The target is N-acetylgalactosamine-specific phosphotransferase enzyme IIB component 2.

Target sequence: MPNIVLSRIDERLIHGQVGVQWVGFAGANLVLVANDEVAEDPVQQNLMEMVLAEGIAVRFWTLQKVIDNIHRAADRQKILLVCKTPADFLTLVKGGVPVNRINVGNMHYANGKQQIAKTVSVDAGDIAAFNDLKTAGVECFVQGVPTEPAVDLFKLL

Starting nanobody binder, numbered sequentially along the chain: QVQLQESGGGLVQPGGSLRLSCAASGFSLRDYIMSWVRQAPGEGREWVSDIDHILDLTFYADSVKGRFTIARDNVKNTLYLLMDSLKSDDTAVYYCARRSAYSSSGYIGYFTHWGQGTQVTVSS

Here is the predicted structure of the unmutated complex.
Amino acid sequence: MPNIVLSRIDERLIHGQVGVQWVGFAGANLVLVANDEVAEDPVQQNLMEMVLAEGIAVRFWTLQKVIDNIHRAADRQKILLVCKTPADFLTLVKGGVPVNRINVGNMHYANGKQQIAKTVSVDAGDIAAFNDLKTAGVECFVQGVPTEPAVDLFKLL
Amino acid sequence: QVQLQESGGGLVQPGGSLRLSCAASGFSLRDYIMSWVRQAPGEGREWVSDIDHILDLTFYADSVKGRFTIARDNVKNTLYLLMDSLKSDDTAVYYCARRSAYSSSGYIGYFTHWGQGTQVTVSS
């Protein structure tokens, strides 16, 4: 069983001091970015690597590579798992990745989305994916910084 | 200053075995994802195997899975490819290659340094 210490939705994946705070709070030593586009984009990978503290490993895998390989991870690897969207996490969960709780961190506002929290906007597709995650037994919570109380996402929908 | 030198290729019969070596200098293998890549005559490159020295994970192309083993010796700073049950389709120049210092994962890898290659010929 892989040691996933935190699962987080962030449209910017690894960005800024908020991302670094969550790595430290969760006690992660590996950040695993699950995103098919970034897995093949060395420019974005280099930019994200520069944010992380020395001693924190990072890997940029496709969703399928995560599904195929995350169970091979050793217990010593304390994984912060990051996806851009709830649909991506749903794909991982359906593929057998053991995600129990998701921090809904940053989902950018765009035309056709409804803002439900300061940093979280959703459309109908996002809501459907969150509902499917709930049916799969996955908790989803909104928490901006580690010292704040977590809010059940489904009370905001 | 970063150098990769492959050796151990040669002519082998189908079903035979070879061990390729890649001596690395100018950097420590344990800090990089290392790969074996091959190129058959008249074809493009084909990724064969990765070893992630930090995570201690290995990955293989479907065409070689179960037959090839990637390994390392951090003391000698040497990467290996152990090839068993060789087929004519394995005939190629085999290169060791280094990926980004901080890692990347994707089917189109970003290789920063290559060795000169070693020829493997599987022929009856």

All the structures and outcomes here are computed predictions, untested by experiment.

With I33->E in CDR1 and S105->M in CDR3, is the binder still predicted to hold onto the target as well as before? No, it holds on far less well. In the starting design, I33 only grazes target R59, and S105 lightly touches target A39, E40 and Q45. The variant has no reliable bound arrangement to inspect. Such light contacts do not explain so large a loss, and either mutation could be responsible. The starting design remains the parent, the best design so far, on which the next is built.

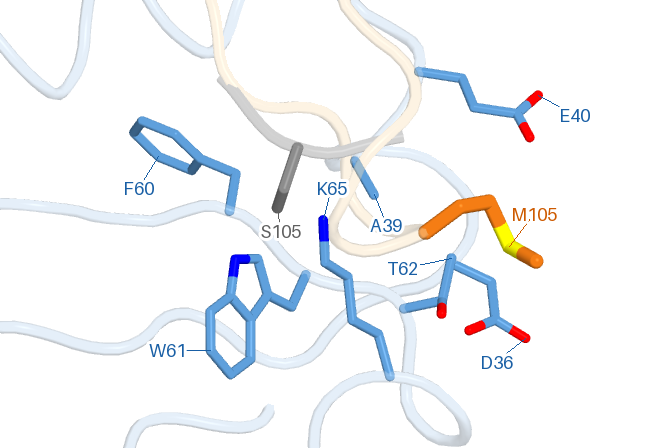
S105->M is drawn on the parent's pose, with the old side chain gray, the new one orange and target residues, including A39, E40 and W61, blue. Throughout, dashed lines are the polar contacts of just the one model drawn; only those that persist from model to model count as bonds in the text.

How is a design with L57->Q and T58->D, both in CDR2, expected to fare against the parent? It fares far worse. Binder L57 rests against target W61 and R72, while the backbone of binder T58 hydrogen-bonds to that same arginine. After the mutations, the binder cannot be placed with confidence. Glutamine may be too polar to replace leucine against a tryptophan ring, though the new charge next door could matter as much.

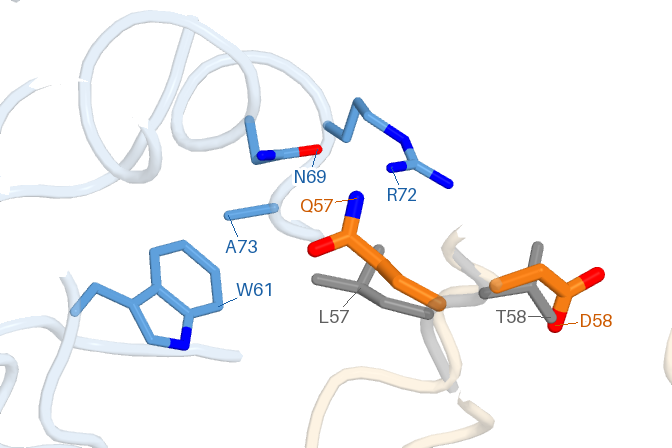
L57->Q and T58->D are overlaid on the parent's pose beside target W61, N69, R72 and A73.

Does pairing Y102->S with Y110->R in CDR3 sacrifice predicted binding strength? Yes, a great deal of it. Binder Y102 lies against target E49 and binder Y110 against target P42, and without them no convincing complex emerges. Aromatic rings often sit well on proline, so a flexible, charged arginine may be a poor substitute at 110. Its effect cannot be separated from the serine's.

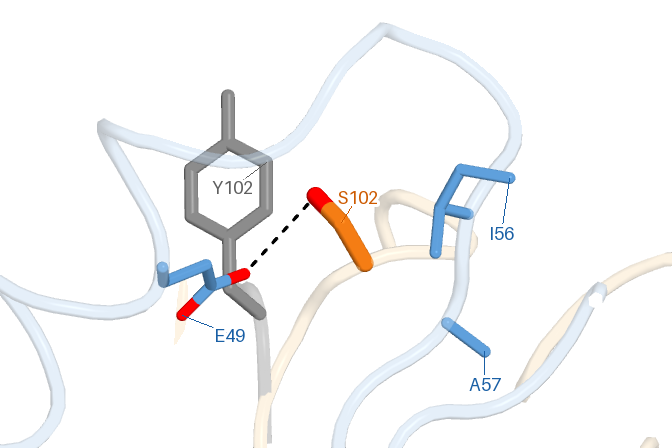
Y102->S is shown with target E49, I56 and A57.

Does the L55->D variant, changed in CDR2, still hold onto the target as well in the prediction? No, its hold is far weaker. The parent's leucine nestles against target L30 and R59, whereas the aspartate variant finds no dependable position. An acid near an arginine can look attractive, but this result suggests that the site needs nonpolar contact with the target's leucine and the hydrocarbon part of its arginine. Aspartate offers little of that and is costly to strip of water.

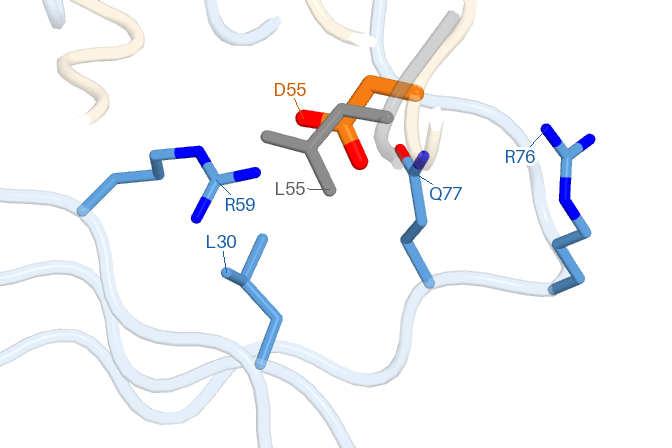
L55->D is placed on the parent's pose among target L30, R59, R76 and Q77.

How does L57->Q fare in the model when its partner is S103->T in CDR3? It fares far worse than the parent. Again the leucine that meets target W61 and R72 is gone, and the binding arrangement becomes uncertain. Binder S103 only brushes target Q45, E49 and V58. Because L57->Q recurs in another large loss, it is the likelier cause, although it is never tested alone.

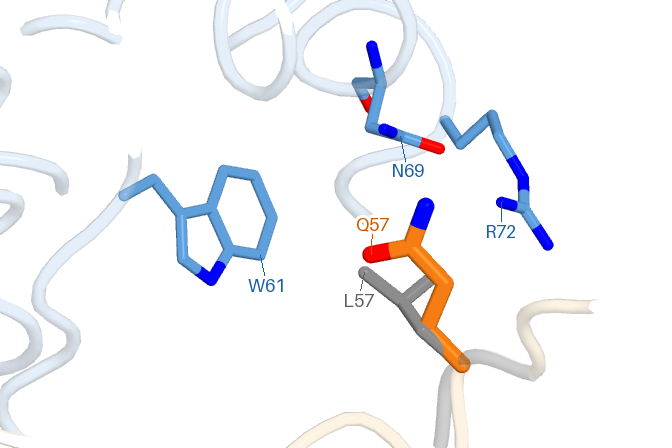
L57->Q is set on the parent's pose next to target W61, N69 and R72.

Do L57->N and Y102->K together sacrifice computed binding strength? Yes, and heavily. Asparagine puts a short polar group where leucine covers target W61 and R72, and lysine replaces the ring lying on target E49. Lysine could in principle pair with that glutamate, but there is no trustworthy complex in which to see such a bond. Opposite charges nearby are not enough to carry this pair of mutations.

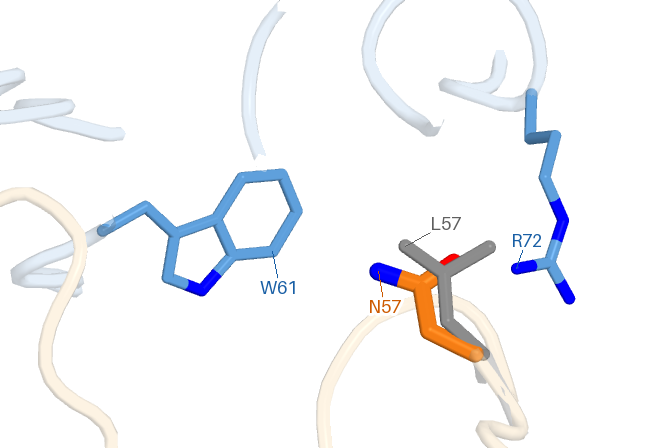
L57->N appears on the parent's pose with target W61 and R72.

With T58->E alone, is the binder expected to hold on as well as before? No, it holds on much less well. Binder T58 bonds to target R72 through its backbone, so its side chain might seem free to vary. Yet the glutamate variant has no well-defined placement. Threonine may support the local backbone shape, or negative charge may be unwelcome here. Either reading also fits the earlier design containing T58->D.

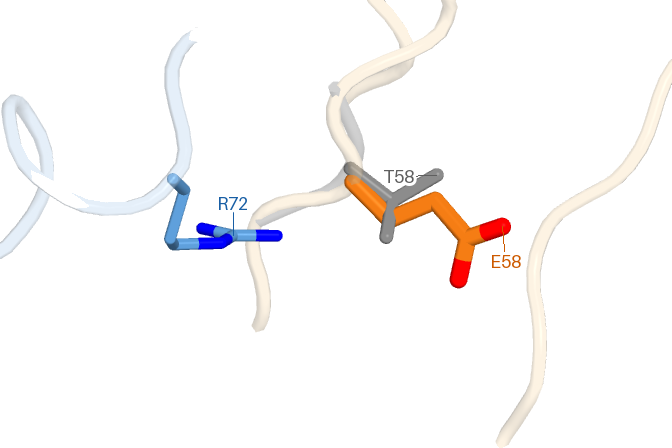
T58->E is laid over the parent's pose near target R72.

How is a design with L57->M and Y102->G predicted to fare against the parent? It fares better. Binder M57 keeps the contacts with target W61 and R72 and also reaches A73, plausibly because methionine is long and flexible while still nonpolar. Binder G102 trades the tyrosine's packing on target E49 for a backbone hydrogen bond to it. Neither mutation can take sole credit, but the ring at 102 is evidently dispensable in this setting. Both are carried into the new parent.

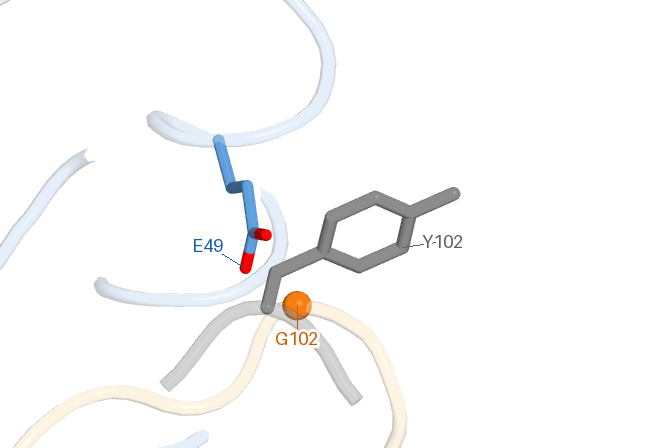
Y102->G is shown beside target E49.

Does S100->Y in CDR3 sacrifice modelled binding strength? No, strength stays about the same. The serine has no consistent contact with the target, while the tyrosine settles against target P42 and N46. The added contact brings no clear gain, perhaps because accommodating the ring costs as much as it returns. The parent keeps S100.

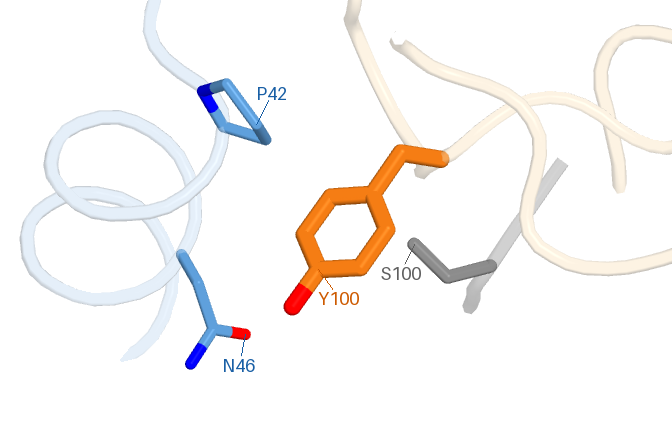
S100->Y is shown with target P42 and N46.

With M57->D and, in CDR3, A101->K, does the binder keep its predicted hold on the target? No, it holds on far less well. The parent's M57 lies across target W61, R72 and A73, and its A101 just reaches target E49. The variant cannot be positioned reliably. The lysine may contribute, but glutamine, asparagine and aspartate at binder position 57 have now all appeared in large losses, which points to a need for a nonpolar side chain there.

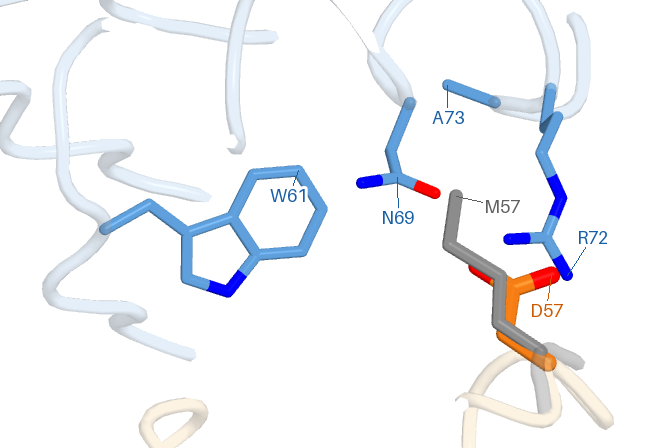
M57->D is superimposed on the parent's pose with target W61, N69, R72 and A73.

How does the L55->I variant compare with the parent in the prediction? It fares worse. Isoleucine touches the same target residues as leucine does in this parent, L30, R59 and W61, but binder I33 loses its packing against target R59. Isoleucine branches closer to the backbone and may shift the fit around that arginine. Shape seems to matter at 55 as well as nonpolar character, and leucine stays.

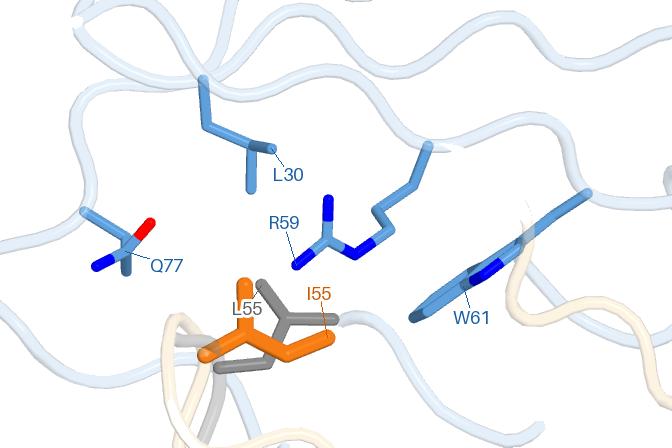
L55->I is shown among target L30, R59, W61 and Q77.

Does combining L55->P with Y110->T sacrifice expected binding strength? Yes, by a wide margin. The mutations remove the leucine on target L30, R59 and W61 and the ring on target P42, leaving no credible bound structure. Proline restricts the backbone and may distort CDR2, while threonine offers much less surface than tyrosine. Either could account for the loss.

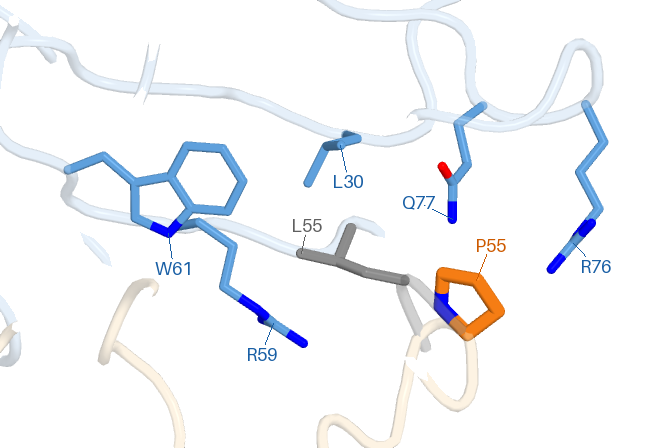
L55->P is drawn on the parent's pose with target residues including L30, R59 and W61.

With A101->S and Y110->F, is the binder still predicted to hold on as well as before? Yes, and even better. Where alanine only skims target E49, binder S101 hydrogen-bonds to target Q45. Binder F110 keeps the contact with target P42 and extends it to E40, D41 and Q45, so dropping the hydroxyl may let the ring sit more snugly. Elsewhere, binder I54 gains packing against target A57. The share owed to each mutation is unknown, and both pass into the new parent.

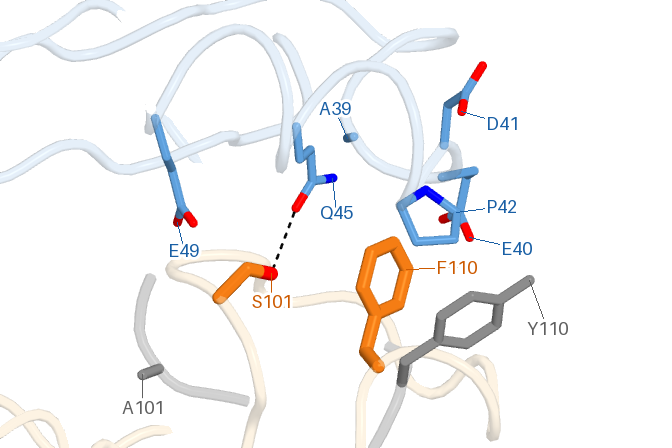
Y110->F and A101->S are shown with target residues including E40, D41, P42 and Q45.

How is R30->S in CDR1 expected to fare against this parent? It fares better. Neither arginine nor serine at this binder position makes a lasting contact with the target, so direct contacts do not explain the gain. An effect on loop shape or overall charge is possible. S30 is carried forward.

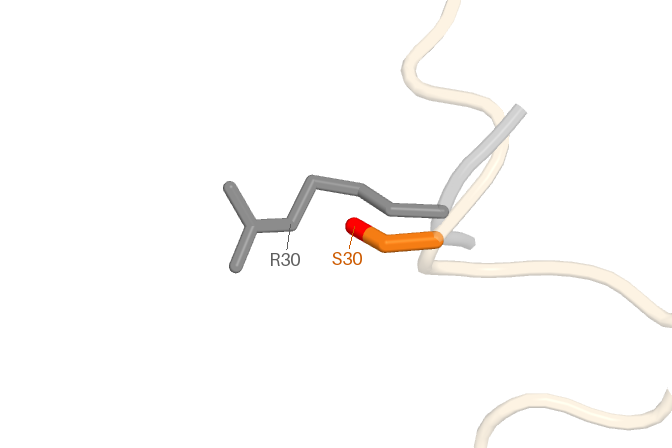
R30->S is shown on the binder, with no target residue near enough to draw.

Does G109->D in CDR3 sacrifice predicted binding strength? Yes, strength is lost. The glycine lightly touches target P42, and the aspartate makes no stable contact. Other parts of the loop also lose interactions present in the current parent: the backbone-to-backbone hydrogen bond from binder G102 to target F60, the packing of binder S104 on target K65, and the hydrogen bond from binder S105 to target E40. Glycine may permit a loop shape that aspartate disturbs, and the parent retains it.

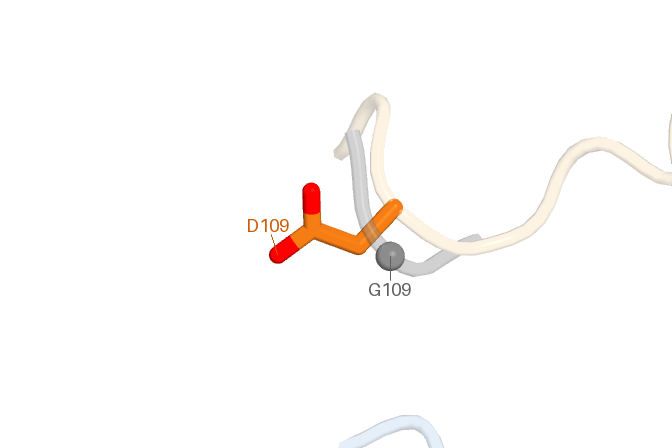
G109->D is shown with no target residue within drawing range.

With G102->H and S105->L, does the modelled binder still hold onto the target as well? No, it holds on far less well. The hydrogen bonds from binder G102 to target F60 and from binder S105 to target E40 disappear, and neither new residue engages the target consistently. Binder I33, S104 and F110 also lose their packing on target R59, K65 and D41, respectively. Bulkier side chains probably keep CDR3 from lying close to the surface, though the blame cannot be divided between them. Neither mutation is kept.

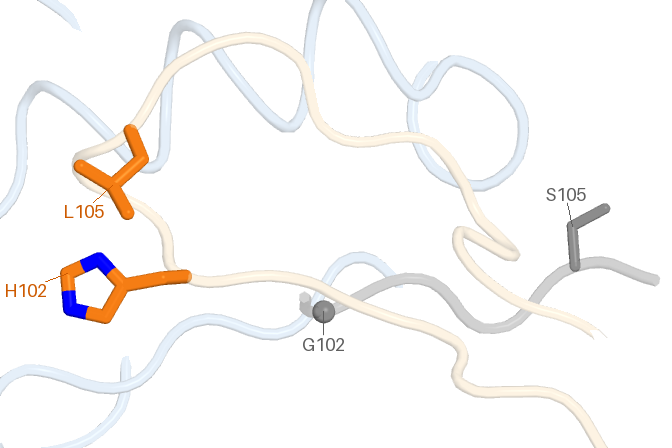
G102->H and S105->L are shown with the parent laid onto the variant's pose and no target residue close enough to draw.

The best design overall carries R30->S, L57->M, A101->S, Y102->G and Y110->F. It is predicted to bind far better than the starting design, and its interface is modelled with confidence.

Final sequence: QVQLQESGGGLVQPGGSLRLSCAASGFSLSDYIMSWVRQAPGEGREWVSDIDHILDMTFYADSVKGRFTIARDNVKNTLYLLMDSLKSDDTAVYYCARRSSGSSSGYIGFFTHWGQGTQVTVSS

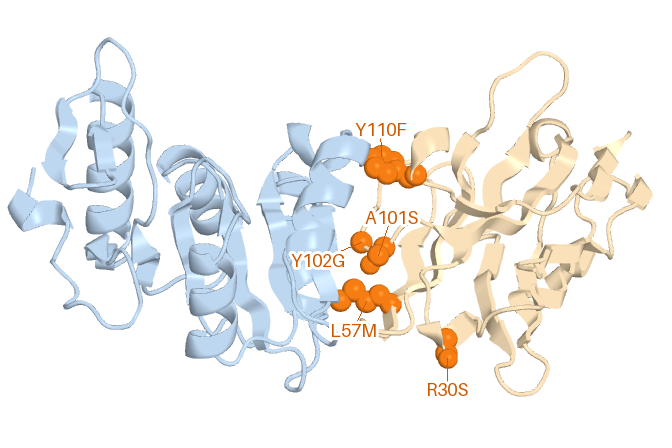
The whole final complex is shown with the target pale blue, the binder pale orange and the side chains that differ from the start as orange spheres.

Against this target, the predictions favor a CDR2 that lays nonpolar side chains over the surface around target R59, W61 and R72. On the binder, that means leucine at 55, methionine at 57, I54 against target A57, and F59 against target W61, K65 and N69, supported by CDR1's I33 on target R59. Polar links frame this patch: binder D52 forms a salt bridge with target R59, and the backbones of binder I54 and T58 bond to target Q77 and R72.

In CDR3, they favor small residues that appear to let the loop come close. Binder G102 and S104 bond to the backbone of target F60, binder S105 bonds to target E40, and glycine does better than aspartate at 109. The binder's aromatic Y107 and F110 cover target P42, with F110 also reaching target E40, D41 and Q45. Serines at binder positions 30 and 101 belong to the best design, though neither has a steady contact in the final complex.

The predictions argue against acids at binder positions 55 and 58, despite the nearby target arginines, and against even isoleucine at 55. With less certainty, because the evidence comes from paired mutations, they also disfavor polar residues at 57, proline at 55, added bulk at 102 and 105, and loss of the aromatic ring at 110.